The target is a lipocalin-like domain-containing protein from Cytophagales.

Target sequence: MSPHKLFWTALLIMLNVACSQSDDAVAPATEATLSADINGQSFTTGSAVSTYEKATKRLTVTGSTNTHQVGFTLVDFSGASAITLEDRLSNKSTGSYVDVKKNTMYTIQGGRTGTVTVTRFSGNVIEGTFSLKTYNSGDKTEVVVSNGQFKMPVENL

Starting minibinder sequence: DDEEFIKIFQPAKKIINKLKKRGFSPEIIYAYAQRKILELSGDDEEKALEFFNFVRKIFLKIV

Co-folded model of the target and the binder:
Amino acid sequence: MSPHKLFWTALLIMLNVACSQSDDAVAPATEATLSADINGQSFTTGSAVSTYEKATKRLTVTGSTNTHQVGFTLVDFSGASAITLEDRLSNKSTGSYVDVKKNTMYTIQGGRTGTVTVTRFSGNVIEGTFSLKTYNSGDKTEVVVSNGQFKMPVENL
Amino acid sequence: DDEEFIKIFQPAKKIINKLKKRGFSPEIIYAYAQRKILELSGDDEEKALEFFNFVRKIFLKIV
């Protein structure tokens, strides 16, 4: 058996054991909202999460419906600021979009950028605006995310 | 490389489990996980896709 196949098998077993609890369906106490236009078509969702890793200063925001997923990661983040979203391979702040039905991911690449303006990072809440242009080389199409807005609790990690 | 895989997946696993305990839906957790794995996998697109499919099908059980 190749080392890669053995590794996948062992990892699968560990993941299944870690997920034994089943009745913890407590919703978050604070409402979350994310909205944007996807190629000009508006969407709004309350299914959104923000995480903050204080040790590495990495802040994420993700929002999802059954058709759209959008989000970004801010590096070296410490508070309200304006941040450029850059190429996914840059090791800097970046973002992405997923077309859920096509299971297709669009990333910032090919000279494209985005922006995030964080207007609040206090009281375990993050709030601001965003936009980004994304691309998928497989289908050679661009997805433009514009007029983005977010407000949600931050899950401190 | 087994060592590289462990470095990518371990941080995501801990956060995924925390988000599950907080009551977030599998769909939003998967969306978060995809972003984190993409961030950690660098330019190895084939490996990132492999991790996406693994996390979706096995850990989060999303069709």
């Amino acid at each position: 058996m190749s080392p890669h196949k053995l590794f996948w098998t062992a990892l699968l077993i560990m993941l299944n054991v870690a997920c034994s609890q089943s009745d913890d369906a407590v919703a978050p106490a604070t409402e979350a909202t994310l909205s944007a236009d996807i190629n000009g078509q508006s969407f709004t969702t309350g299914s959104a999460v923000s995480t903050y890793e204080k040790a590495t200063k990495r802040l994420t925001v993700t929002g999802s419906t059954n058709t759209h997923q959008v989000g970004f990661t801010l590096v070296d983040f410490s508070g309200a600021s304006a941040i450029t979203l850059e190429d996914r391979l840059s090791n800097k702040s970046t973002g992405s979009y997923v077309d859920v039905k096509k299971n297709t991911m669009y990333t910032i690449q090919g000279g494209r950028t985005g922006t995030v303006t964080v207007t609040r990072f206090s009281g375990n809440v993050i709030e601001g605006t965003f936009s980004l242009k994304t691309y998928n080389s497989g289908d050679k199409t661009e997805v433009v995310v514009s007029n983005g807005q977010f407000k949600m609790p931050v899950e401190n990690l | 490389d087994d060592e590289e895989f462990i470095k990518i997946f371990q941080p995501a696993k801990k956060i995924i489990n925390k988000l599950k305990k907080r009551g977030f839906s599998p769909e939003i957790i998967y969306a978060y996980a995809q972003r984190k794995i993409l961030e950690l996998s660098g330019d190895d697109e084939e490996k990132a896709l492999e991790f996406f499919n693994f996390v979706r099908k096995i850990f989060l059980k999303i069709v």

All structures and binding outcomes described here were computed, and none was measured experimentally.

The first round introduced F5→R into the binder's first helix, and predicted affinity was essentially unchanged. Neither side chain made a steady contact with the target, which may explain why a charge could replace an aromatic ring here. Elsewhere, binder E39 lost its salt bridge to target R58 without evident cost. The starting design remained the baseline.

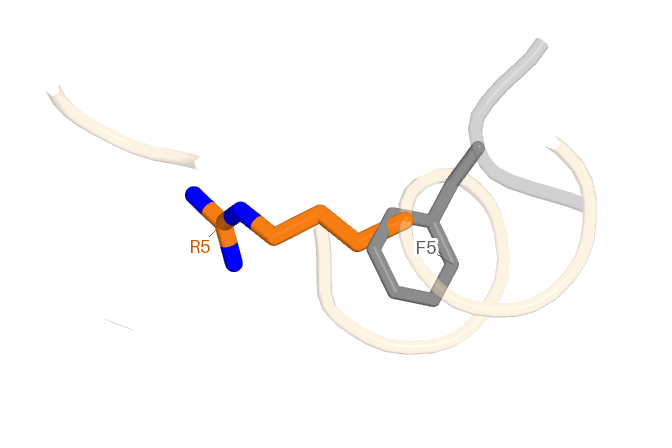
F5→R, with the old binder laid onto the new pose, the old side chain gray and the new one orange; target residues, blue in the close-ups, are too distant to appear here. In every panel, a dashed line is a polar contact in that particular model; only those that persist from model to model count as bonds in the text.

With L19→T + R56→E, in the first and third helices, the design ranked far lower and was discarded. Binder L19 had only grazed target V49, T51 and E155, and binder R56 had brushed target N103. The variant could not be placed reliably on the target. Such light contacts hardly explain the loss; a polar replacement for leucine or the charge reversal may have disturbed the binder itself.

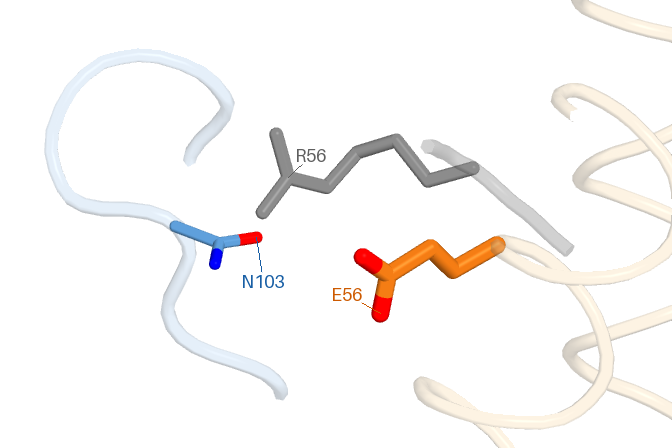
R56→E near target N103, with the variant laid onto the earlier design's pose.

Predicted affinity fell with I28→K, in the second helix, and the baseline was retained. The isoleucine had nestled against target S47, A48, V49, T62 and G63, whereas the lysine variant had no dependable binding geometry. This patch of small, uncharged residues probably offered nothing to compensate for burying a charge.

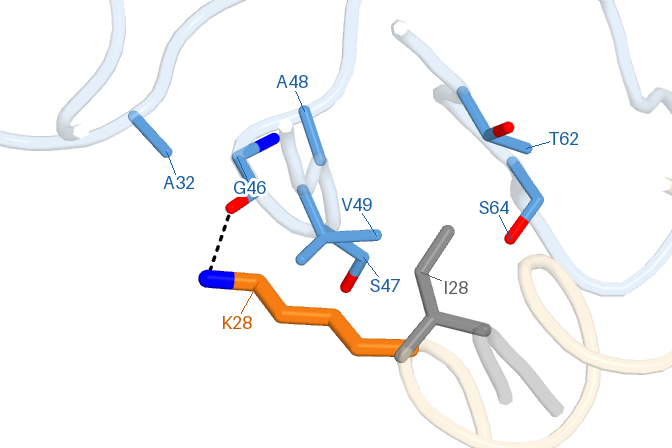
I28→K among target S47, A48, V49, T62 and S64.

L38→V, further along the second helix, left the ranking about the same and was not kept. Leucine had reached both R88 and M105 of the target, while the shorter valine held only M105. The pose shifted, with binder K20 gaining a hydrogen bond to the backbone of target L15 and binder E39 losing its salt bridge to target R58. These changes may have offset one another.

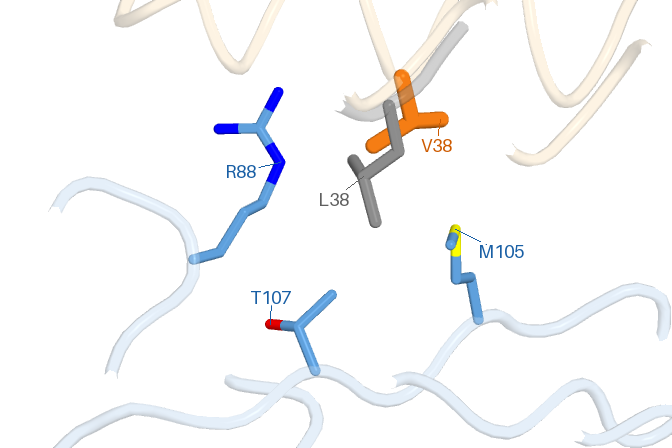
L38→V beside target R88, M105 and T107.

The next round made Y32→H in the second helix, which was predicted to stabilize the complex. Tyrosine had rested on target T60 alone. Histidine lay across target V49, S50, T51, T60, V61 and T62, and hydrogen-bonded to T51 and T62. Its smaller ring, with nitrogens able to donate or accept hydrogen bonds, appeared well suited to these threonine-rich strands. Binder L19 also settled against target V49, although binder F52 left target M105. This design became the baseline.

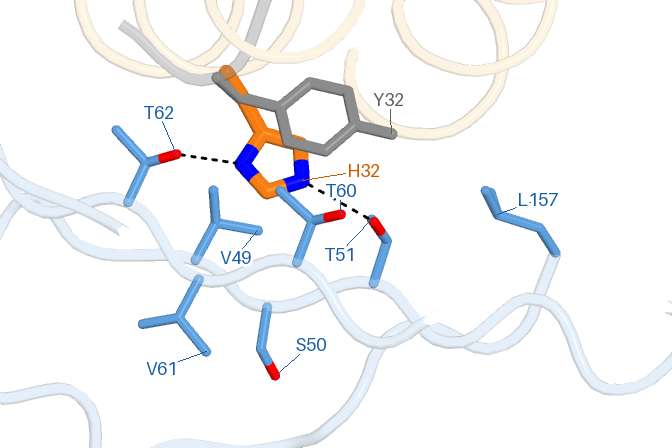
Y32→H against target V49, T51, T60 and T62.

Predicted affinity rose with P11→H + F24→Y, and both were carried forward. In the first helix, proline had made no lasting target contact, but histidine hydrogen-bonded to target E53. In the following loop, tyrosine preserved the phenylalanine's packing on target V49 and E155 and added a hydrogen bond to E155. Each mutation thus gave an acidic residue a partner, and removing proline may also have steadied the helix, but their contributions could not be separated.

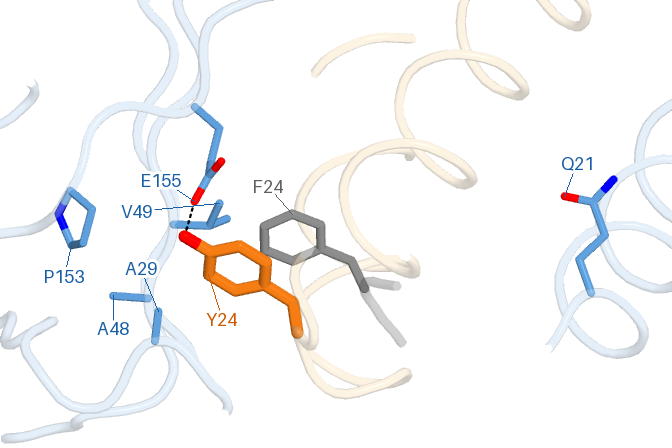
F24→Y near target A29, V49, P153 and E155.

The variant carrying Y24→L + A31→E was expected to be a weaker binder and was set aside. The loop leucine still touched target V49 but lost both the packing and the hydrogen bond with target E155. In the second helix, glutamate kept the alanine's contact with target Q69 and added a hydrogen bond to target S64. Either the loss at E155 or the cost of a charge in the interface could have outweighed that gain.

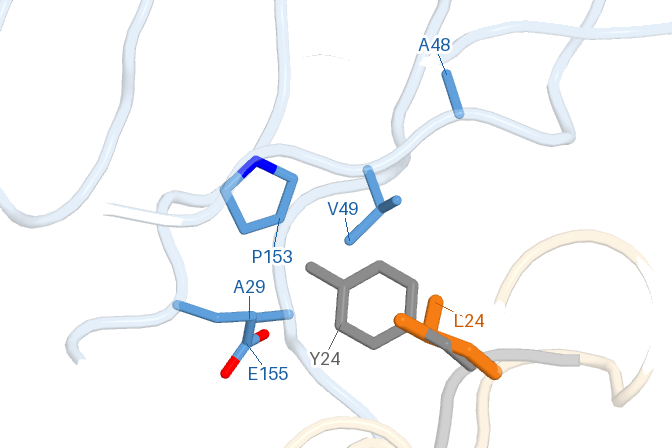
Y24→L near target A48, V49 and E155.

When I28→K was applied to this baseline, predicted affinity fell sharply. Once more, the isoleucine's packing on the target patch around V49 and T62 gave way to an uncertain pose. The mutations adopted in between had not made lysine tolerable, which supported a need for nonpolar contact here, and I28 stayed.

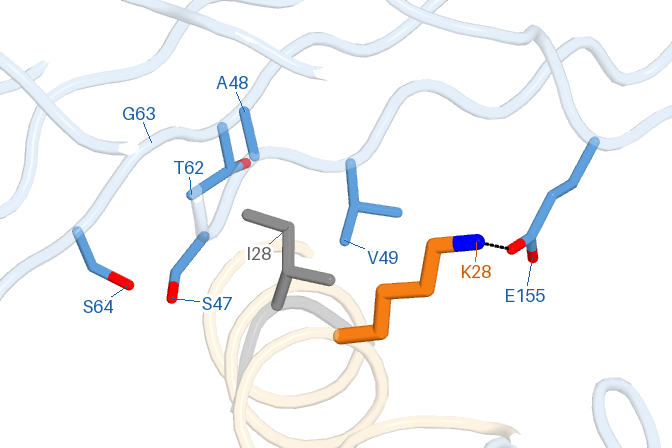
I28→K beside target S47, A48, V49, T62 and G63.

R35→N, in the middle of the second helix, had little effect on predicted affinity and was not adopted. Arginine had leaned on target T60 and G71 and hydrogen-bonded to T62, S96 and the backbone of G71. Asparagine retained only the bond to T62. The contacts did not explain this tolerance, though the longer arginine may have paid for its bonds in lost flexibility and hydration.

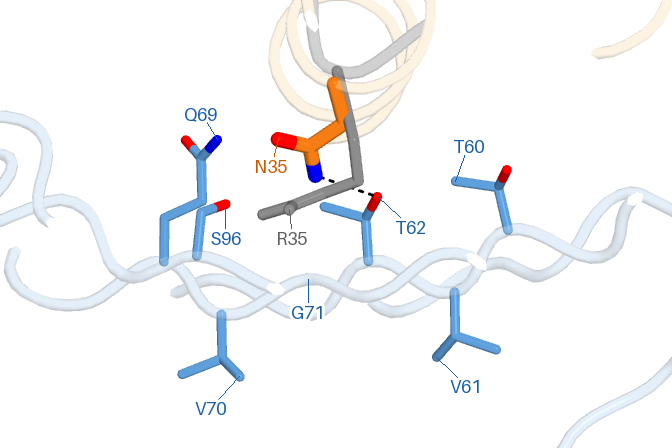
R35→N facing target T60, T62, G71 and S96.

The ranking also held steady with E39→Q, a turn further along, so the baseline stood. Glutamate had contacted target R58 and T73, forming a salt bridge with the arginine. The neutral glutamine gave up R58 but hydrogen-bonded to T73, plausibly an even exchange in this pose.

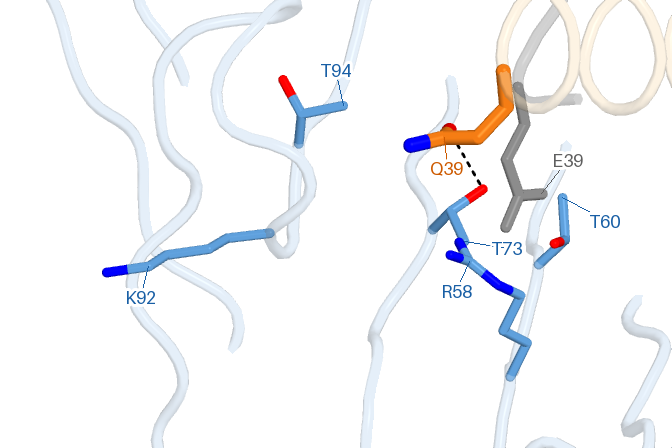
E39→Q near target R58, T60 and T73.

I28→L was predicted neither to stabilize nor to destabilize the complex, and isoleucine was retained. Leucine covered target S47, A48, V49 and T62, missing only G63. Binder L19 gained contact with target T51, while binder F51 lost target F7. Together with the lysine results, this suggested that aliphatic character mattered more at position 28 than exact branching.

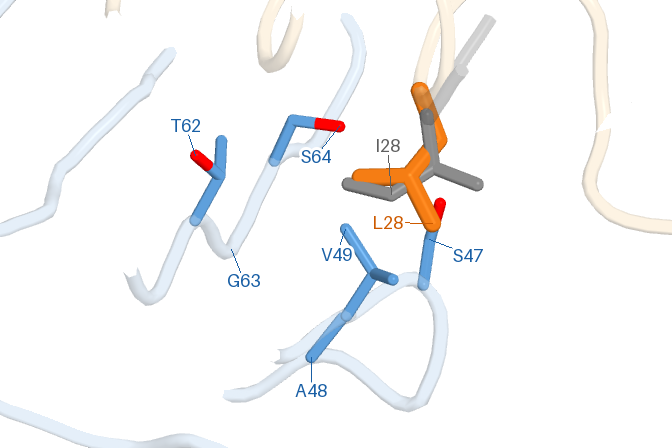
I28→L against target S47, A48, V49 and T62.

In the third helix, E45→V + L49→M ranked about level with the baseline and was not pursued. The glutamate had made only glancing contact with target R88, L89 and T107, and valine merely skimmed R88. Methionine rested on target M105 as leucine had, consistent with one flexible hydrophobic side chain standing in for another.

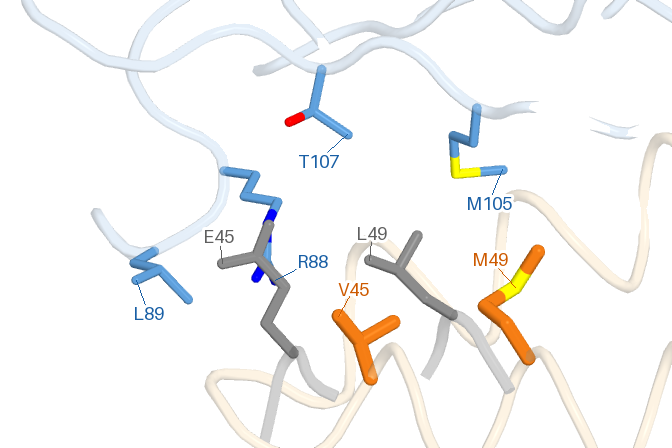
E45→V + L49→M near target R88, L89, M105 and T107.

Predicted affinity scarcely moved with D2→E, at the start of the first helix. Neither acidic side chain engaged the target consistently, and binder L49 lost its contact with target M105 without apparent penalty. This conservative mutation was left out.

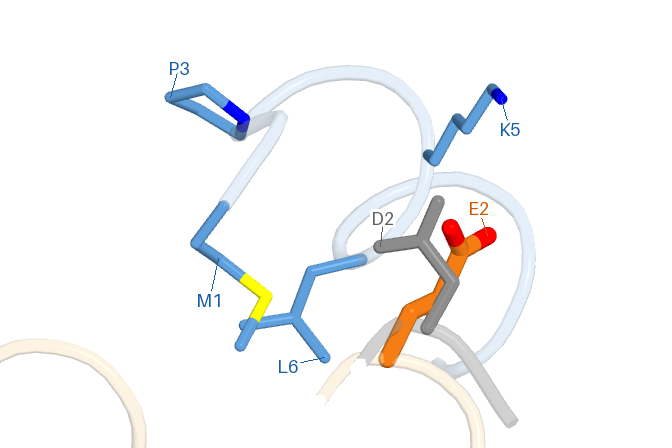
D2→E near target M1, P3, K5 and L6.

E45→A, in the third helix, was expected to give a stronger binder and became the new baseline. The glutamate's faint contacts with target R88, L89 and T107 disappeared, and alanine made no steady ones. Instead, the pose shifted: binder D2 packed on target M1 and hydrogen-bonded to its backbone, and binder F5 met target A10. The benefit therefore seemed indirect. Valine had removed the same charge without a gain, albeit alongside L49→M, so alanine's small size or preference for helices may have mattered.

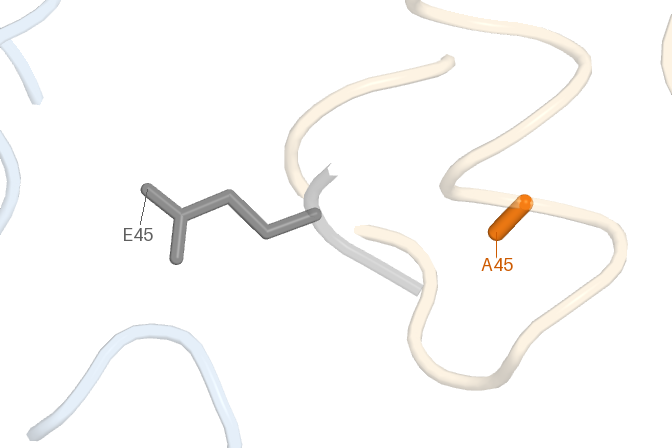
E45→A, with the old binder laid onto the new pose and no target residue close enough to be drawn.

The combination S25→N + H32→Y ranked lower and was dropped. In the loop, asparagine formed a hydrogen bond to target S47, which serine had only approached. In the second helix, tyrosine touched target V49 and T51 but lost the histidine's contacts with T60, V61 and T62 and its hydrogen bonds to T51 and T62. Binder D2 also left target M1 and L6. The earlier isolated comparison of these rings made the reversion the likelier cause.

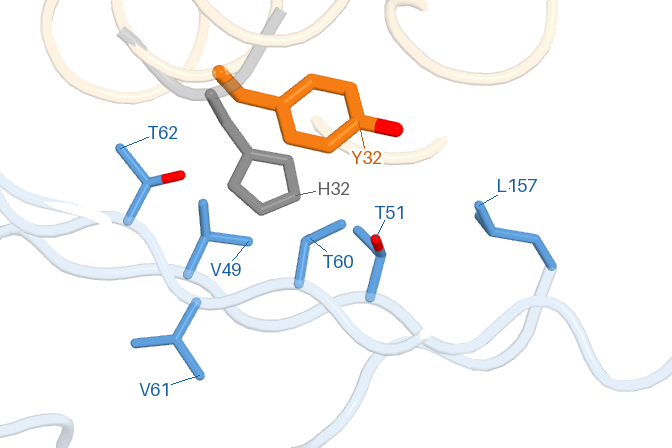
H32→Y over target V49, T51, T60 and T62.

K20→L + R35→N was predicted to destabilize the complex severely, and neither mutation was kept. In the first helix, lysine had hydrogen-bonded to the backbone of target V17 and lain against Q21; leucine, unable to make that bond, touched target S20 instead. Asparagine kept hydrogen bonds to target T62 and S96 but lost the arginine's bonds to the V70 and G71 backbone. Binder D2 again lost its target contacts. Because R35→N alone had been neutral, suspicion fell on K20→L, although the baseline had since changed and arginine might have become more important.

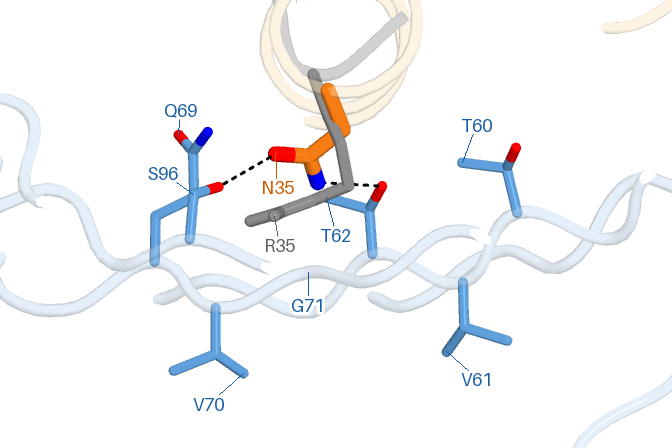
R35→N near target T62, V70, G71 and S96.

Predicted affinity fell with E46→K, in the third helix, and the baseline was unchanged. Glutamate had formed a salt bridge with target R88, whereas lysine found no stable partner and was probably repelled by the arginine. The hydrogen bonds from binder K36 to target T60 and from the binder L38 backbone to target R88 were also lost.

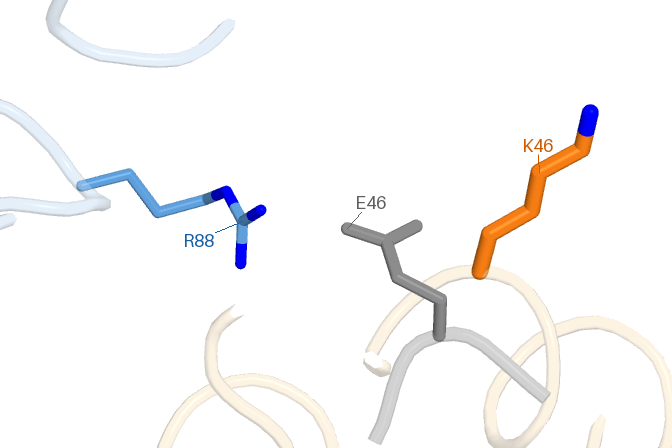
E46→K beside target R88.

Tested on this baseline, E39→Q was expected to be a weaker binder and was rejected. Here the second-helix glutamate made both a salt bridge to target R58 and a hydrogen bond to target T73, while glutamine only rested against T73. In the earlier, neutral test, glutamine had gained a hydrogen bond in return for the lost charge. No such compensation at this residue appeared now, suggesting that the mutation's cost depended on the pose.

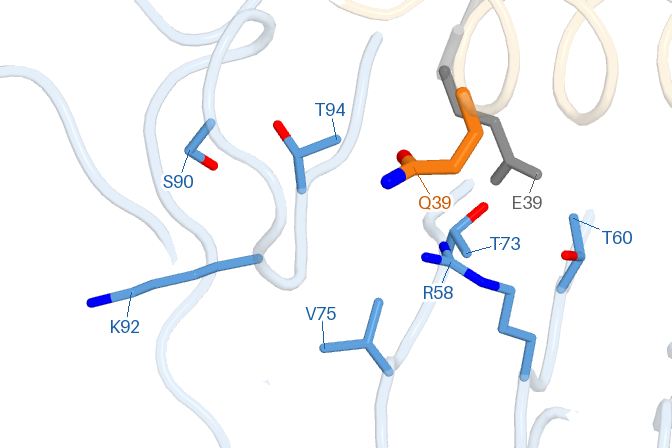
E39→Q near target R58, T60 and T73.

With Q34→N, also in the second helix, the design ranked lower, so glutamine stayed. It had packed on target M105, which asparagine, shorter by one methylene, apparently could not reach. Binder D2, F5 and I62 also lost their contacts with target L6, A10 and A18, respectively, so the penalty may not have been wholly local.

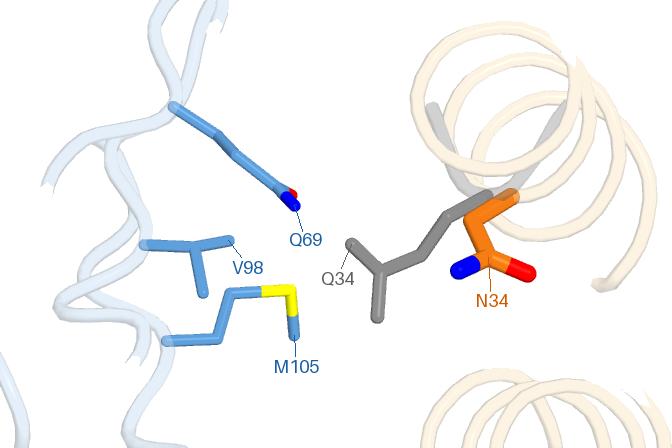
Q34→N near target Q69, V98 and M105.

The best design overall carried P11→H + F24→Y + Y32→H + E45→A. It ranked far higher than the starting design, and its interface was predicted with confidence.

Final sequence: DDEEFIKIFQHAKKIINKLKKRGYSPEIIYAHAQRKILELSGDDAEKALEFFNFVRKIFLKIV

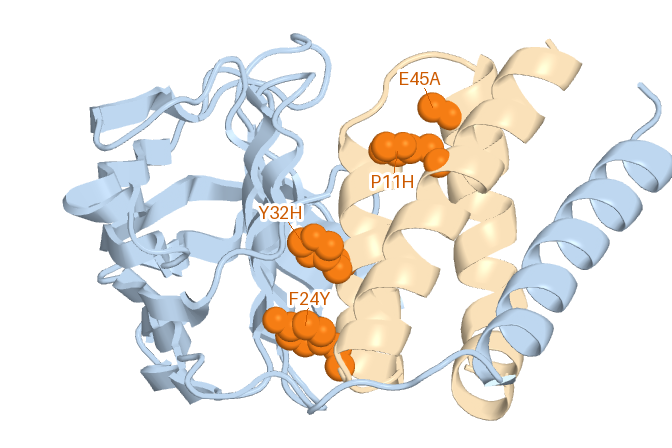
The final complex, with the target pale blue, the binder pale orange and the side chains that differ from the start shown as orange spheres.

Taken together, the predictions favored a binder whose second helix lay across the target's strands. Position 28 called for an aliphatic side chain, isoleucine or leucine, on the patch around target V49. Position 32 was better served by histidine than by tyrosine, with hydrogen bonds to target T51 and T62. Glutamine at 34 reached target M105, and in the final pose glutamates at 39 and 46 were preferred opposite target R58 and R88. Histidine at 11 and tyrosine at 24, facing target E53 and E155, were favored as a pair, as was alanine on its own at the peripheral position 45.

The modelled interface also extended to the target's N-terminal helix, through binder residues including F5, F9, K20 and F51, though their individual value was not established. The predictions argued against lysine at 28 or 46, shortening residue 34, and neutralizing residue 39 in the final pose. They also strongly disfavored L19→T + R56→E and K20→L + R35→N, without isolating a cause in either pair. Extra contacts alone did not ensure higher predicted affinity, and a mutation tolerated on one baseline could be costly on another.